Mutating a minibinder against bacterial Ku

The surface our binder covers is a largely greasy patch, formed by one face of a helix, the neighboring strands and a short loop, with polar and charged groups around its rim. It belongs to the Ku protein of Hyphomicrobiales, and the sequence here may be a single domain.

Target: MAPRPFWKGYLKLSLVTCPVALTPAVTESEKLRFHTLDRKTGHRVVSRYVDAESGEPVEKDEQAKGYPRGEKDYVLLEDDELEAIRLESAHTIDIETFAPASDIDWIWYDRPHYLTPDDPVGEEAFAVIRDAMRSTRTVGVARLVLHAHERAVMLEPRDKGVVLWTLRYGDELRDRF

Starting binder, 69 residues: SSERKEMYRRLKELMKRFKEYVKENPGKLSTEKITAFITLIADMLQAISKGDEEEFRKAAEEFEELMKQ

Predicted complex (target, then binder):
């Protein structure tokens, strides 16, 4: 079973913007997963959007994104407007600096993801950046939006690829000690 | 494309020299300096992608100057 990309976006360093994909490095197949079933039939259920006023289902092609303009007032966004917002809302992995790998304590590492180029044109740029990090024994320190929150991440060269680690916030470590 | 191949050959040469520079200066490179080196590599890659020889030359010259440090 090939893992699906968890997230698609862009890796940015200075003027370079490279399409990339994240794929979880740790599969969830080893974890117990629950599914919601219809008790009478044993079949899986699905969720769907309904209009908050009428209660009637809204088909996917009738759904639109809206940005608040006031109390219960929205501006509907066209596809090109959404694309512009997507680019501005940090759907990118913005590399800020390269730091010695030894400076980041393993206790801050949260979850690993494979970071791969999503476009043959970008593969060589990706490989050169990876090799530079390997040669200097550094990791990339970056920001990304993941699950609607911006997180600090670390890019680690590994073999022929790059592993992206999301980093824990300080309050996520309190139970460790 | 001939120009891009030559720029890329030059980049590979600079990368080789950079690897030797790092070996000869273990533990002497600050985070800021390492970041500058890798950023200039990325700039050269972008210049190659655009076929922009002047942008490549500028980034390559800065890279070489940084190695003289």
């Amino acid at each position: 079973m090939a893992p699906r990309p968890f997230w698609k976006g862009y890796l940015k360093l200075s003027l370079v913007t490279c399409p990339v994909a994240l794929t979880p490095a740790v599969t969830e197949s080893e974890k117990l997963r629950f599914h919601t079933l219809d008790r009478k039939t044993g079949h899986r259920v699905v969720s769907r959007y309904v209009d908050a006023e009428s209660g009637e289902p809204v088909e996917k092609d009738e759904q639109a994104k809206g940005y608040p303009r006031g109390e219960k007032d929205y501006v509907l966004l066209e596809d090109d407007e959404l694309e512009a917002i997507r680019l501005e809302s940090a759907h990118t992995i913005d590399i800020e600096t390269f730091a010695p790998a030894s400076d980041i304590d393993w206790i801050w590492y949260d979850r690993p993801h494979y970071l791969t180029p999503d476009d043959p044109v970008g593969e060589e740029a990706f490989a050169v950046i990876r090799d530079a990090m390997r040669s200097t024994r550094t990791v990339g320190v970056a920001r990304l939006v993941l699950h609607a929150h911006e997180r600090a991440v670390m890019l680690e060269p590994r073999d022929k690829g790059v592993v992206l680690w999301t980093l824990r916030y300080g309050d996520e470590l309190r139970d460790r000690f | 494309s001939s120009e891009r191949k030559e720029m890329y050959r030059r980049l590979k040469e600079l990368m080789k020299r950079f690897k030797e520079y790092v070996k000869e200066n273990p533990g002497k490179l600050s985070t800021e300096k390492i970041t500058a080196f890798i950023t200039l590599i990325a700039d050269m890659l972008q210049a190659i992608s655009k076929g922009d020889e002047e942008e490549f030359r500028k980034a390559a010259e800065e890279f070489e100057e940084l190695m003289k440090q």

The binder's first helix lies against the target helix, while its second also reaches the strands and loop. All structures and outcomes here come from a prediction model, and none is an experimental measurement. A script chooses the mutations, always in the binder, and each candidate is compared with the baseline, the best design so far.

1. Tyr8→Arg is predicted to strengthen binding. On the binder's first helix, tyrosine hydrogen-bonds to target Glu124 and rests against it. Arginine forms a salt bridge instead, and binder Leu45 now touches the same glutamate. A positive charge seems to suit this acidic edge, and Arg8 enters the baseline.

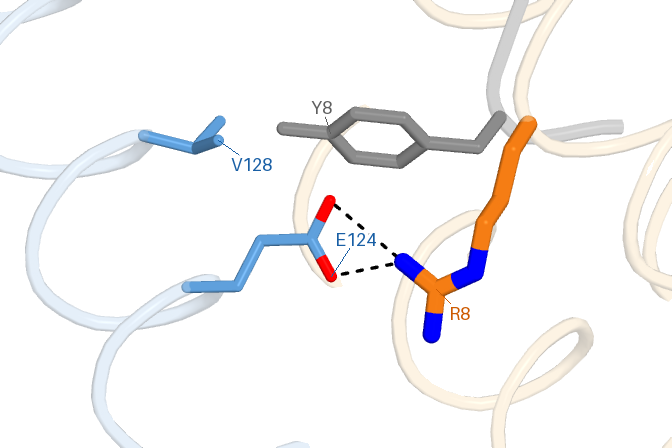
Tyr8→Arg beside target Glu124 and Val128, with the old side chain gray, the new one orange and target residues blue. Dashes in these pictures mark polar contacts in a single prediction; the text counts only contacts that most of the models share.

2. Phe18→Tyr/Ile34→Val/Glu55→Lys gives a poorer predicted binder. Position 18 still meets target Thr136, position 34 keeps Thr136 and Thr138, and position 55, on the third helix, loses only a faint touch on target Leu15. Such similar contacts do not explain the drop. The baseline stays.

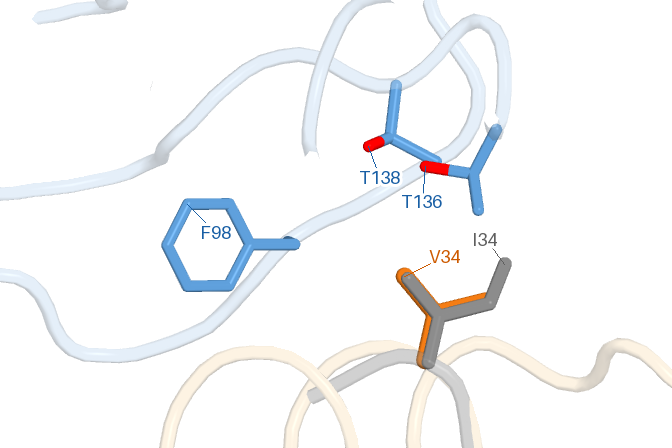
Ile34→Val with target Phe98, Thr136 and Thr138.

3. Thr31→Ile is predicted to weaken binding and is dropped. Threonine, early in the second helix, only grazes the target strand, whereas isoleucine settles against its Phe98, Ala99 and Pro100. Farther along, binder Leu45 loses target Glu124. The extra bulk may shift the helix, so added contact need not mean a better fit.

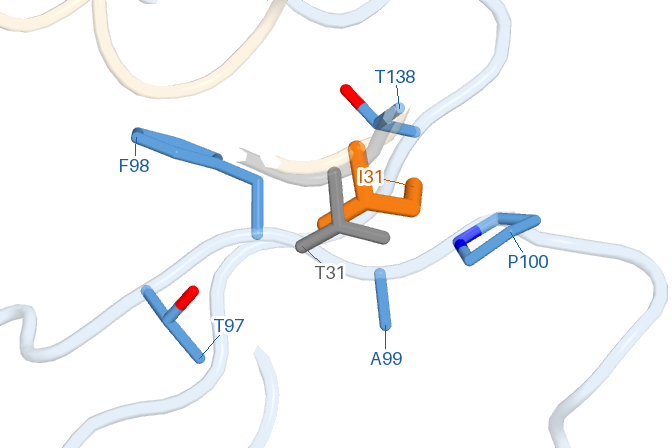
Thr31→Ile near the target stretch from Thr97 to Pro100, and Thr138.

4. Lys19→Glu leaves predicted binding about the same. Glutamate lies against target Ser135, which lysine only brushes. Reversing the charge at this spot on the first helix appears to matter little, and the baseline keeps lysine.

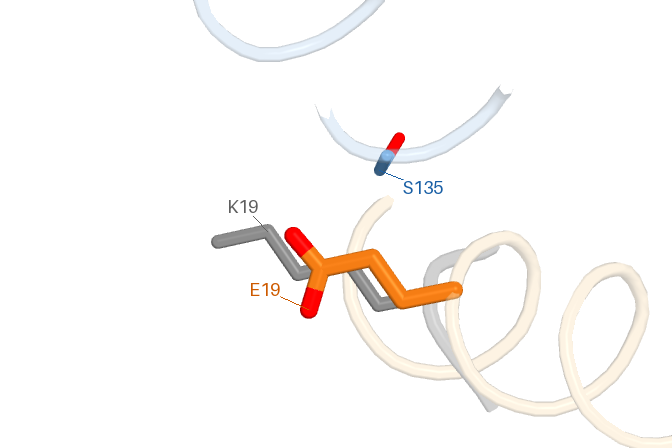
Lys19→Glu next to target Ser135.

5. With Thr31→Asn/Thr39→Asp/Ile41→Tyr, the candidate is a far poorer predicted binder and is discarded. The original residues, all on the second helix, touch the target lightly: Thr31 at the strand, Thr39 near Leu13 and Ser14, and Ile41 near Val128 and Ala132. The new complex cannot be modelled reliably. A charge or a large ring may fit badly here, but no mutation can be singled out.

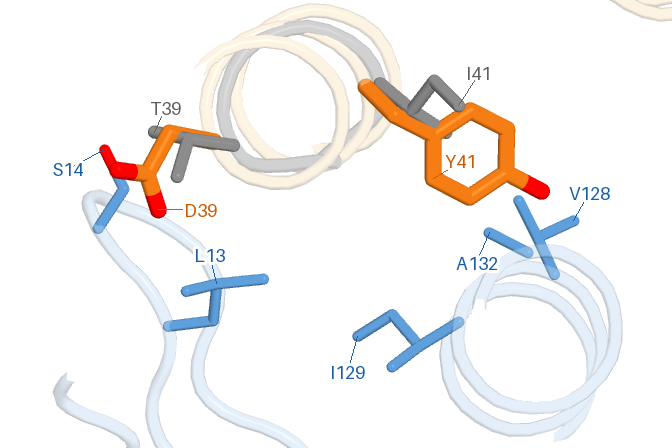
Ile41→Tyr and Thr39→Asp laid onto the baseline pose, near target Leu13, Ser14, Val128 and Ala132.

6. Ile38→Phe is predicted to strengthen binding greatly. From the middle of the second helix, isoleucine contacts target Phe98 and Ala132, and phenylalanine reaches Met133 as well. The ring probably fills the hydrophobic space between target strand and helix more completely. Neighbors adjust too, with binder Ile34 trading target Thr136 for Pro100 and Leu45 trading Glu124 for Ile129. Phe38 is carried forward.

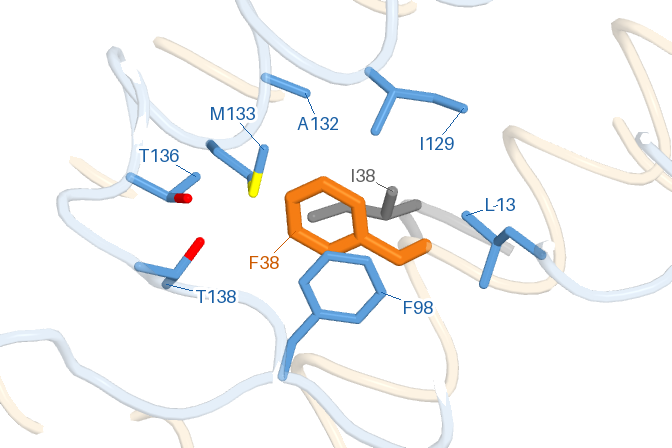
Ile38→Phe among target Phe98, Ile129, Ala132 and Met133.

7. Phe38→Leu/Asp43→Thr/Gln46→Arg sharply weakens predicted binding. Leucine no longer reaches target Met133. Threonine gives up aspartate's hydrogen bond to target Ser14 and its contact with Leu15, while arginine meets Val16 in place of Leu15. The hydrophobic center and the loop are disturbed together, so the blame cannot be divided. The baseline is unchanged.

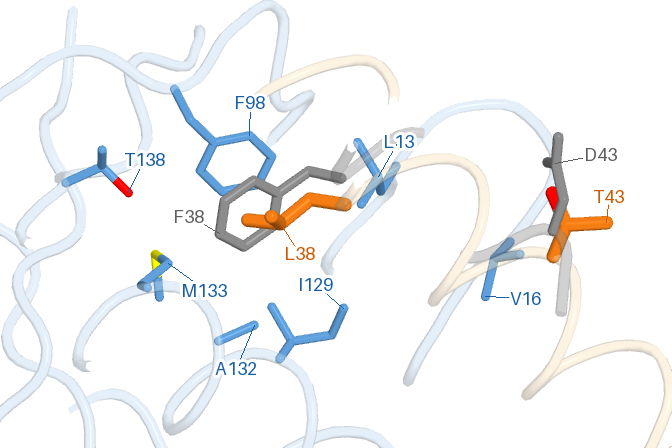
Phe38→Leu and Asp43→Thr with target Leu13, Val16, Phe98 and Met133.

8. Ile41→Lys/Glu55→Asp makes a much poorer predicted binder, and neither mutation is kept. Ile41 sits at the fringe of target Val128 and Ala132, and Glu55 hardly reaches Leu15. The candidate has no trustworthy pose. Placing lysine's charge beside nonpolar residues is a plausible cost, though it is not tested alone.

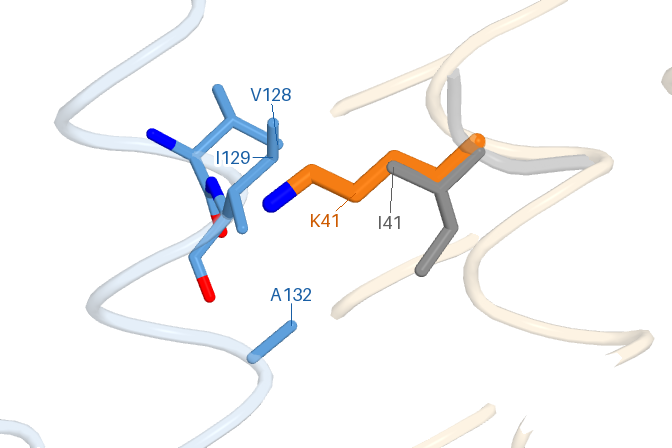
Ile41→Lys laid onto the baseline pose, beside target Val128, Ile129 and Ala132.

9. For Phe38→Met/Ala42→Ile, predicted binding is far weaker, and the baseline holds. The model cannot place this candidate with confidence. Methionine might fill less of the space around target Phe98 and Met133, and isoleucine might be too big where alanine nestles against target Leu13 and Val16.

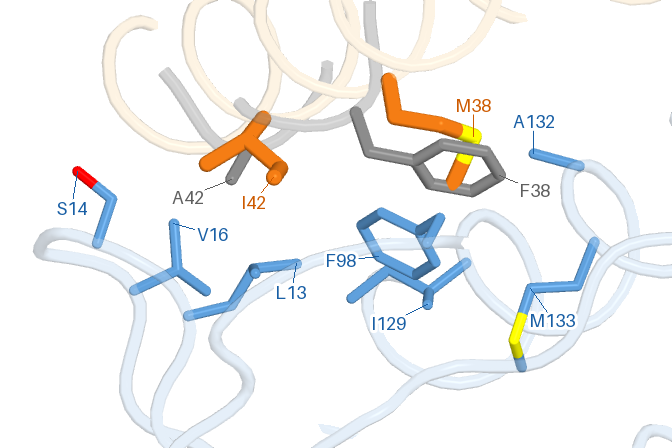
Phe38→Met and Ala42→Ile near target Leu13, Val16, Phe98 and Met133.

10. Leu45→Tyr is predicted to weaken binding severely and is set aside. Leucine lies against Ala125, Val128 and Ile129 on the target helix, but with tyrosine no dependable pose emerges. A long, rigid ring with a polar tip probably fits poorly between these closely spaced helices.

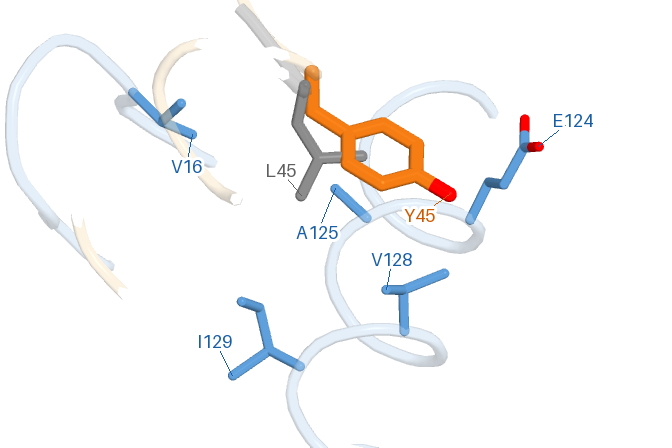
Leu45→Tyr with target Glu124, Ala125, Val128 and Ile129.

11. Ile34→Val, now on its own, yields a poorer predicted binder. Isoleucine spans target Phe98, Pro100 and Thr138, while valine, a carbon shorter, holds only Thr138. Reach seems to count here, which may also bear on candidate 2. Isoleucine stays.

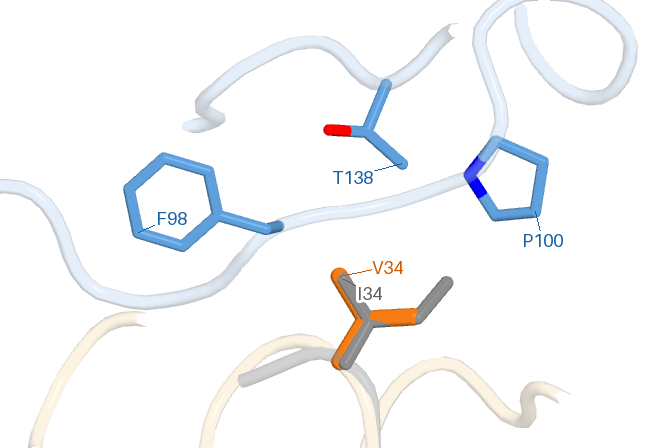
Ile34→Val facing target Phe98, Pro100 and Thr138.

12. Leu45→Tyr/Gln46→Trp is predicted to weaken binding substantially and is not adopted. This time tyrosine can be placed. It hydrogen-bonds to target Glu124 and touches Ala125, but leaves Val128 and Ile129. Tryptophan contacts target Leu15 just as glutamine does. As in candidate 10, tyrosine looks ill suited to the nonpolar helix face, even with a new hydrogen bond.

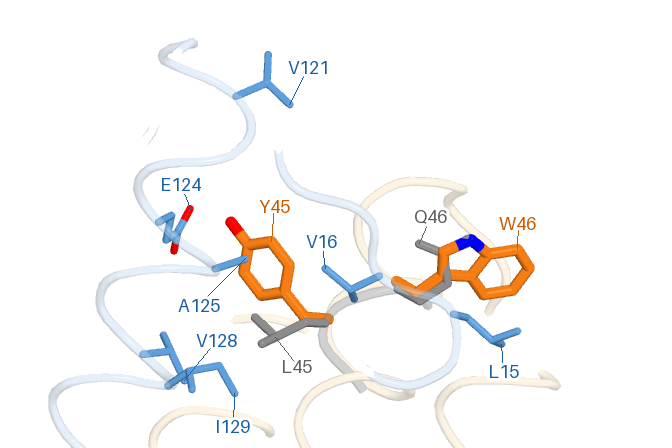
Leu45→Tyr and Gln46→Trp near target Leu15, Glu124, Ala125 and Val128.

13. Lys19→Glu/Ile34→Met produces a better predicted binder and becomes the baseline. Position 19 stays against target Ser135, and methionine keeps Phe98 and Thr138 but lets go of Pro100. Binder Phe38 gains target Thr138, while Thr35 loses its hydrogen bond to Thr97. Flexible methionine may help the ring settle. Glu19 alone makes little difference in candidate 4, but that is a different baseline, so the credit remains uncertain.

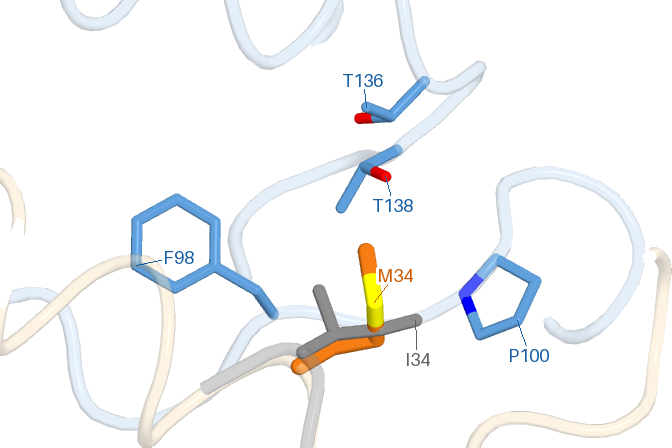
Ile34→Met with target Phe98, Pro100, Thr136 and Thr138.

14. Thr31→Asn/Leu45→Ala/Ser49→Ile is predicted to strengthen binding, and all three are kept. Position 31 moves from target Thr97 to Ala99. Alanine retains target Ala125 and Val128 but not Ile129, and Ile49 skims Val121, Glu124 and Ala125 where serine has no lasting contact. Binder Met34 loses target Phe98, while Leu11 and Met15 gain Val128, and Met15 adds Asp131. A smaller residue at 45 may let the helices draw closer, though no mutation is isolated.

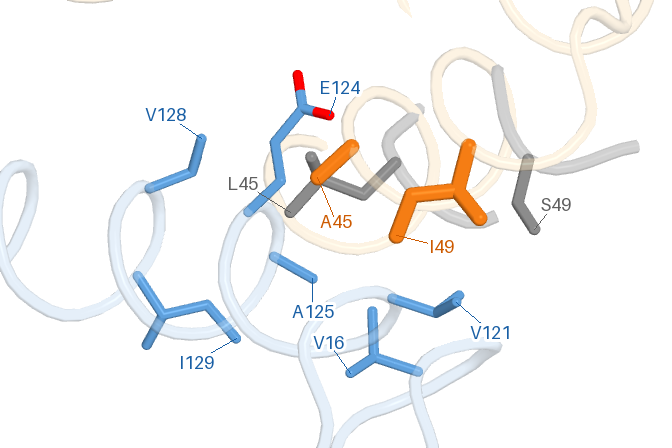
Leu45→Ala and Ser49→Ile along target Val121, Glu124, Ala125 and Val128.

15. Arg8→His/Phe18→Leu/Asn31→Asp brings no clear change in predicted binding, so the baseline stands. Histidine hydrogen-bonds to target Glu124, and binder Arg4 takes over the salt bridge. Leucine keeps target Thr136. Aspartate adds target Thr97 but approaches the like charge of Asp103. Gains and losses may cancel.

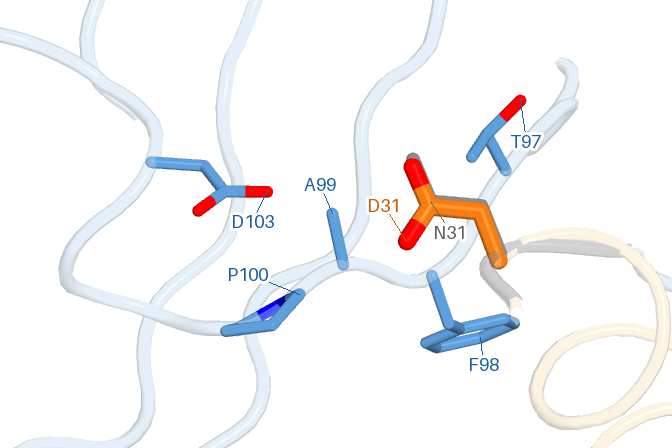
Asn31→Asp near target Thr97, Ala99 and Asp103.

16. Lys5→Arg is an equally good predicted binder, as near as can be told, and is not taken up. Neither side chain, near the start of the first helix, engages the target steadily. Binder Met15 loses target Val128, Asp131 and Ala132, a change this mild swap does not readily explain.

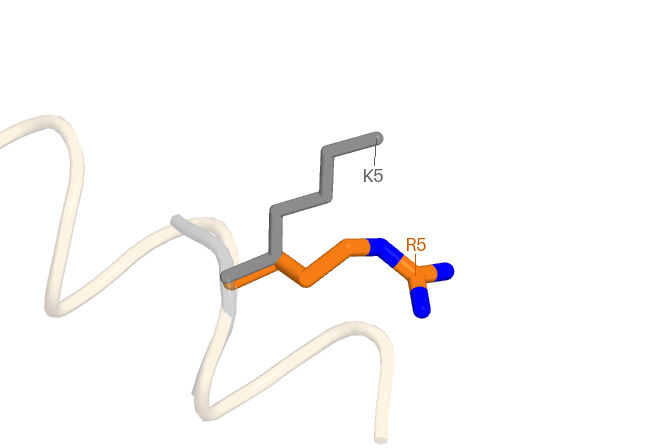
Lys5→Arg, with no target residue close enough to draw.

The best design is candidate 14, a far better predicted binder than the start, with a confidently modelled interface. It carries Tyr8→Arg/Lys19→Glu/Thr31→Asn/Ile34→Met/Ile38→Phe/Leu45→Ala/Ser49→Ile.

Final binder: SSERKEMRRRLKELMKRFEEYVKENPGKLSNEKMTAFFTLIADMAQAIIKGDEEEFRKAAEEFEELMKQ

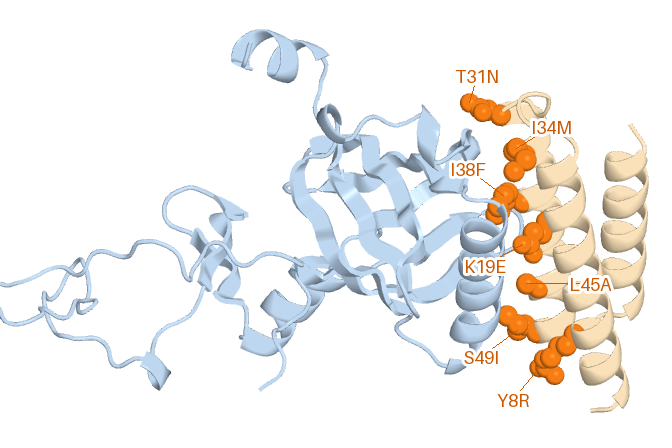
The final complex, with the target pale blue, the binder pale orange and the side chains that differ from the start as orange spheres.

For this target, the predictions favor a hydrophobic center, above all phenylalanine at binder position 38 against target Phe98, Ala132 and Met133. Binder Leu11, Met15, Phe18 and Val22 add nonpolar cover along the target helix. Alanine at 42 and leucine or alanine at 45 fit the closely packed stretch, and position 34 does better with isoleucine or methionine than with valine.

At the rim, the models favor a positive charge near target Glu124, supplied by Arg8. The best design also keeps hydrogen bonds from binder Thr35 to the target's Thr97 and Phe98 backbone, and from Asp43 to its Ser14 and Leu15 backbone.

The predictions argue against tyrosine at 45, valine at 34 and isoleucine at 31. More tentatively, since these are tried only in combination, they disfavor giving up the ring at 38, enlarging 42, losing aspartate at 43, or putting lysine or tyrosine at 41.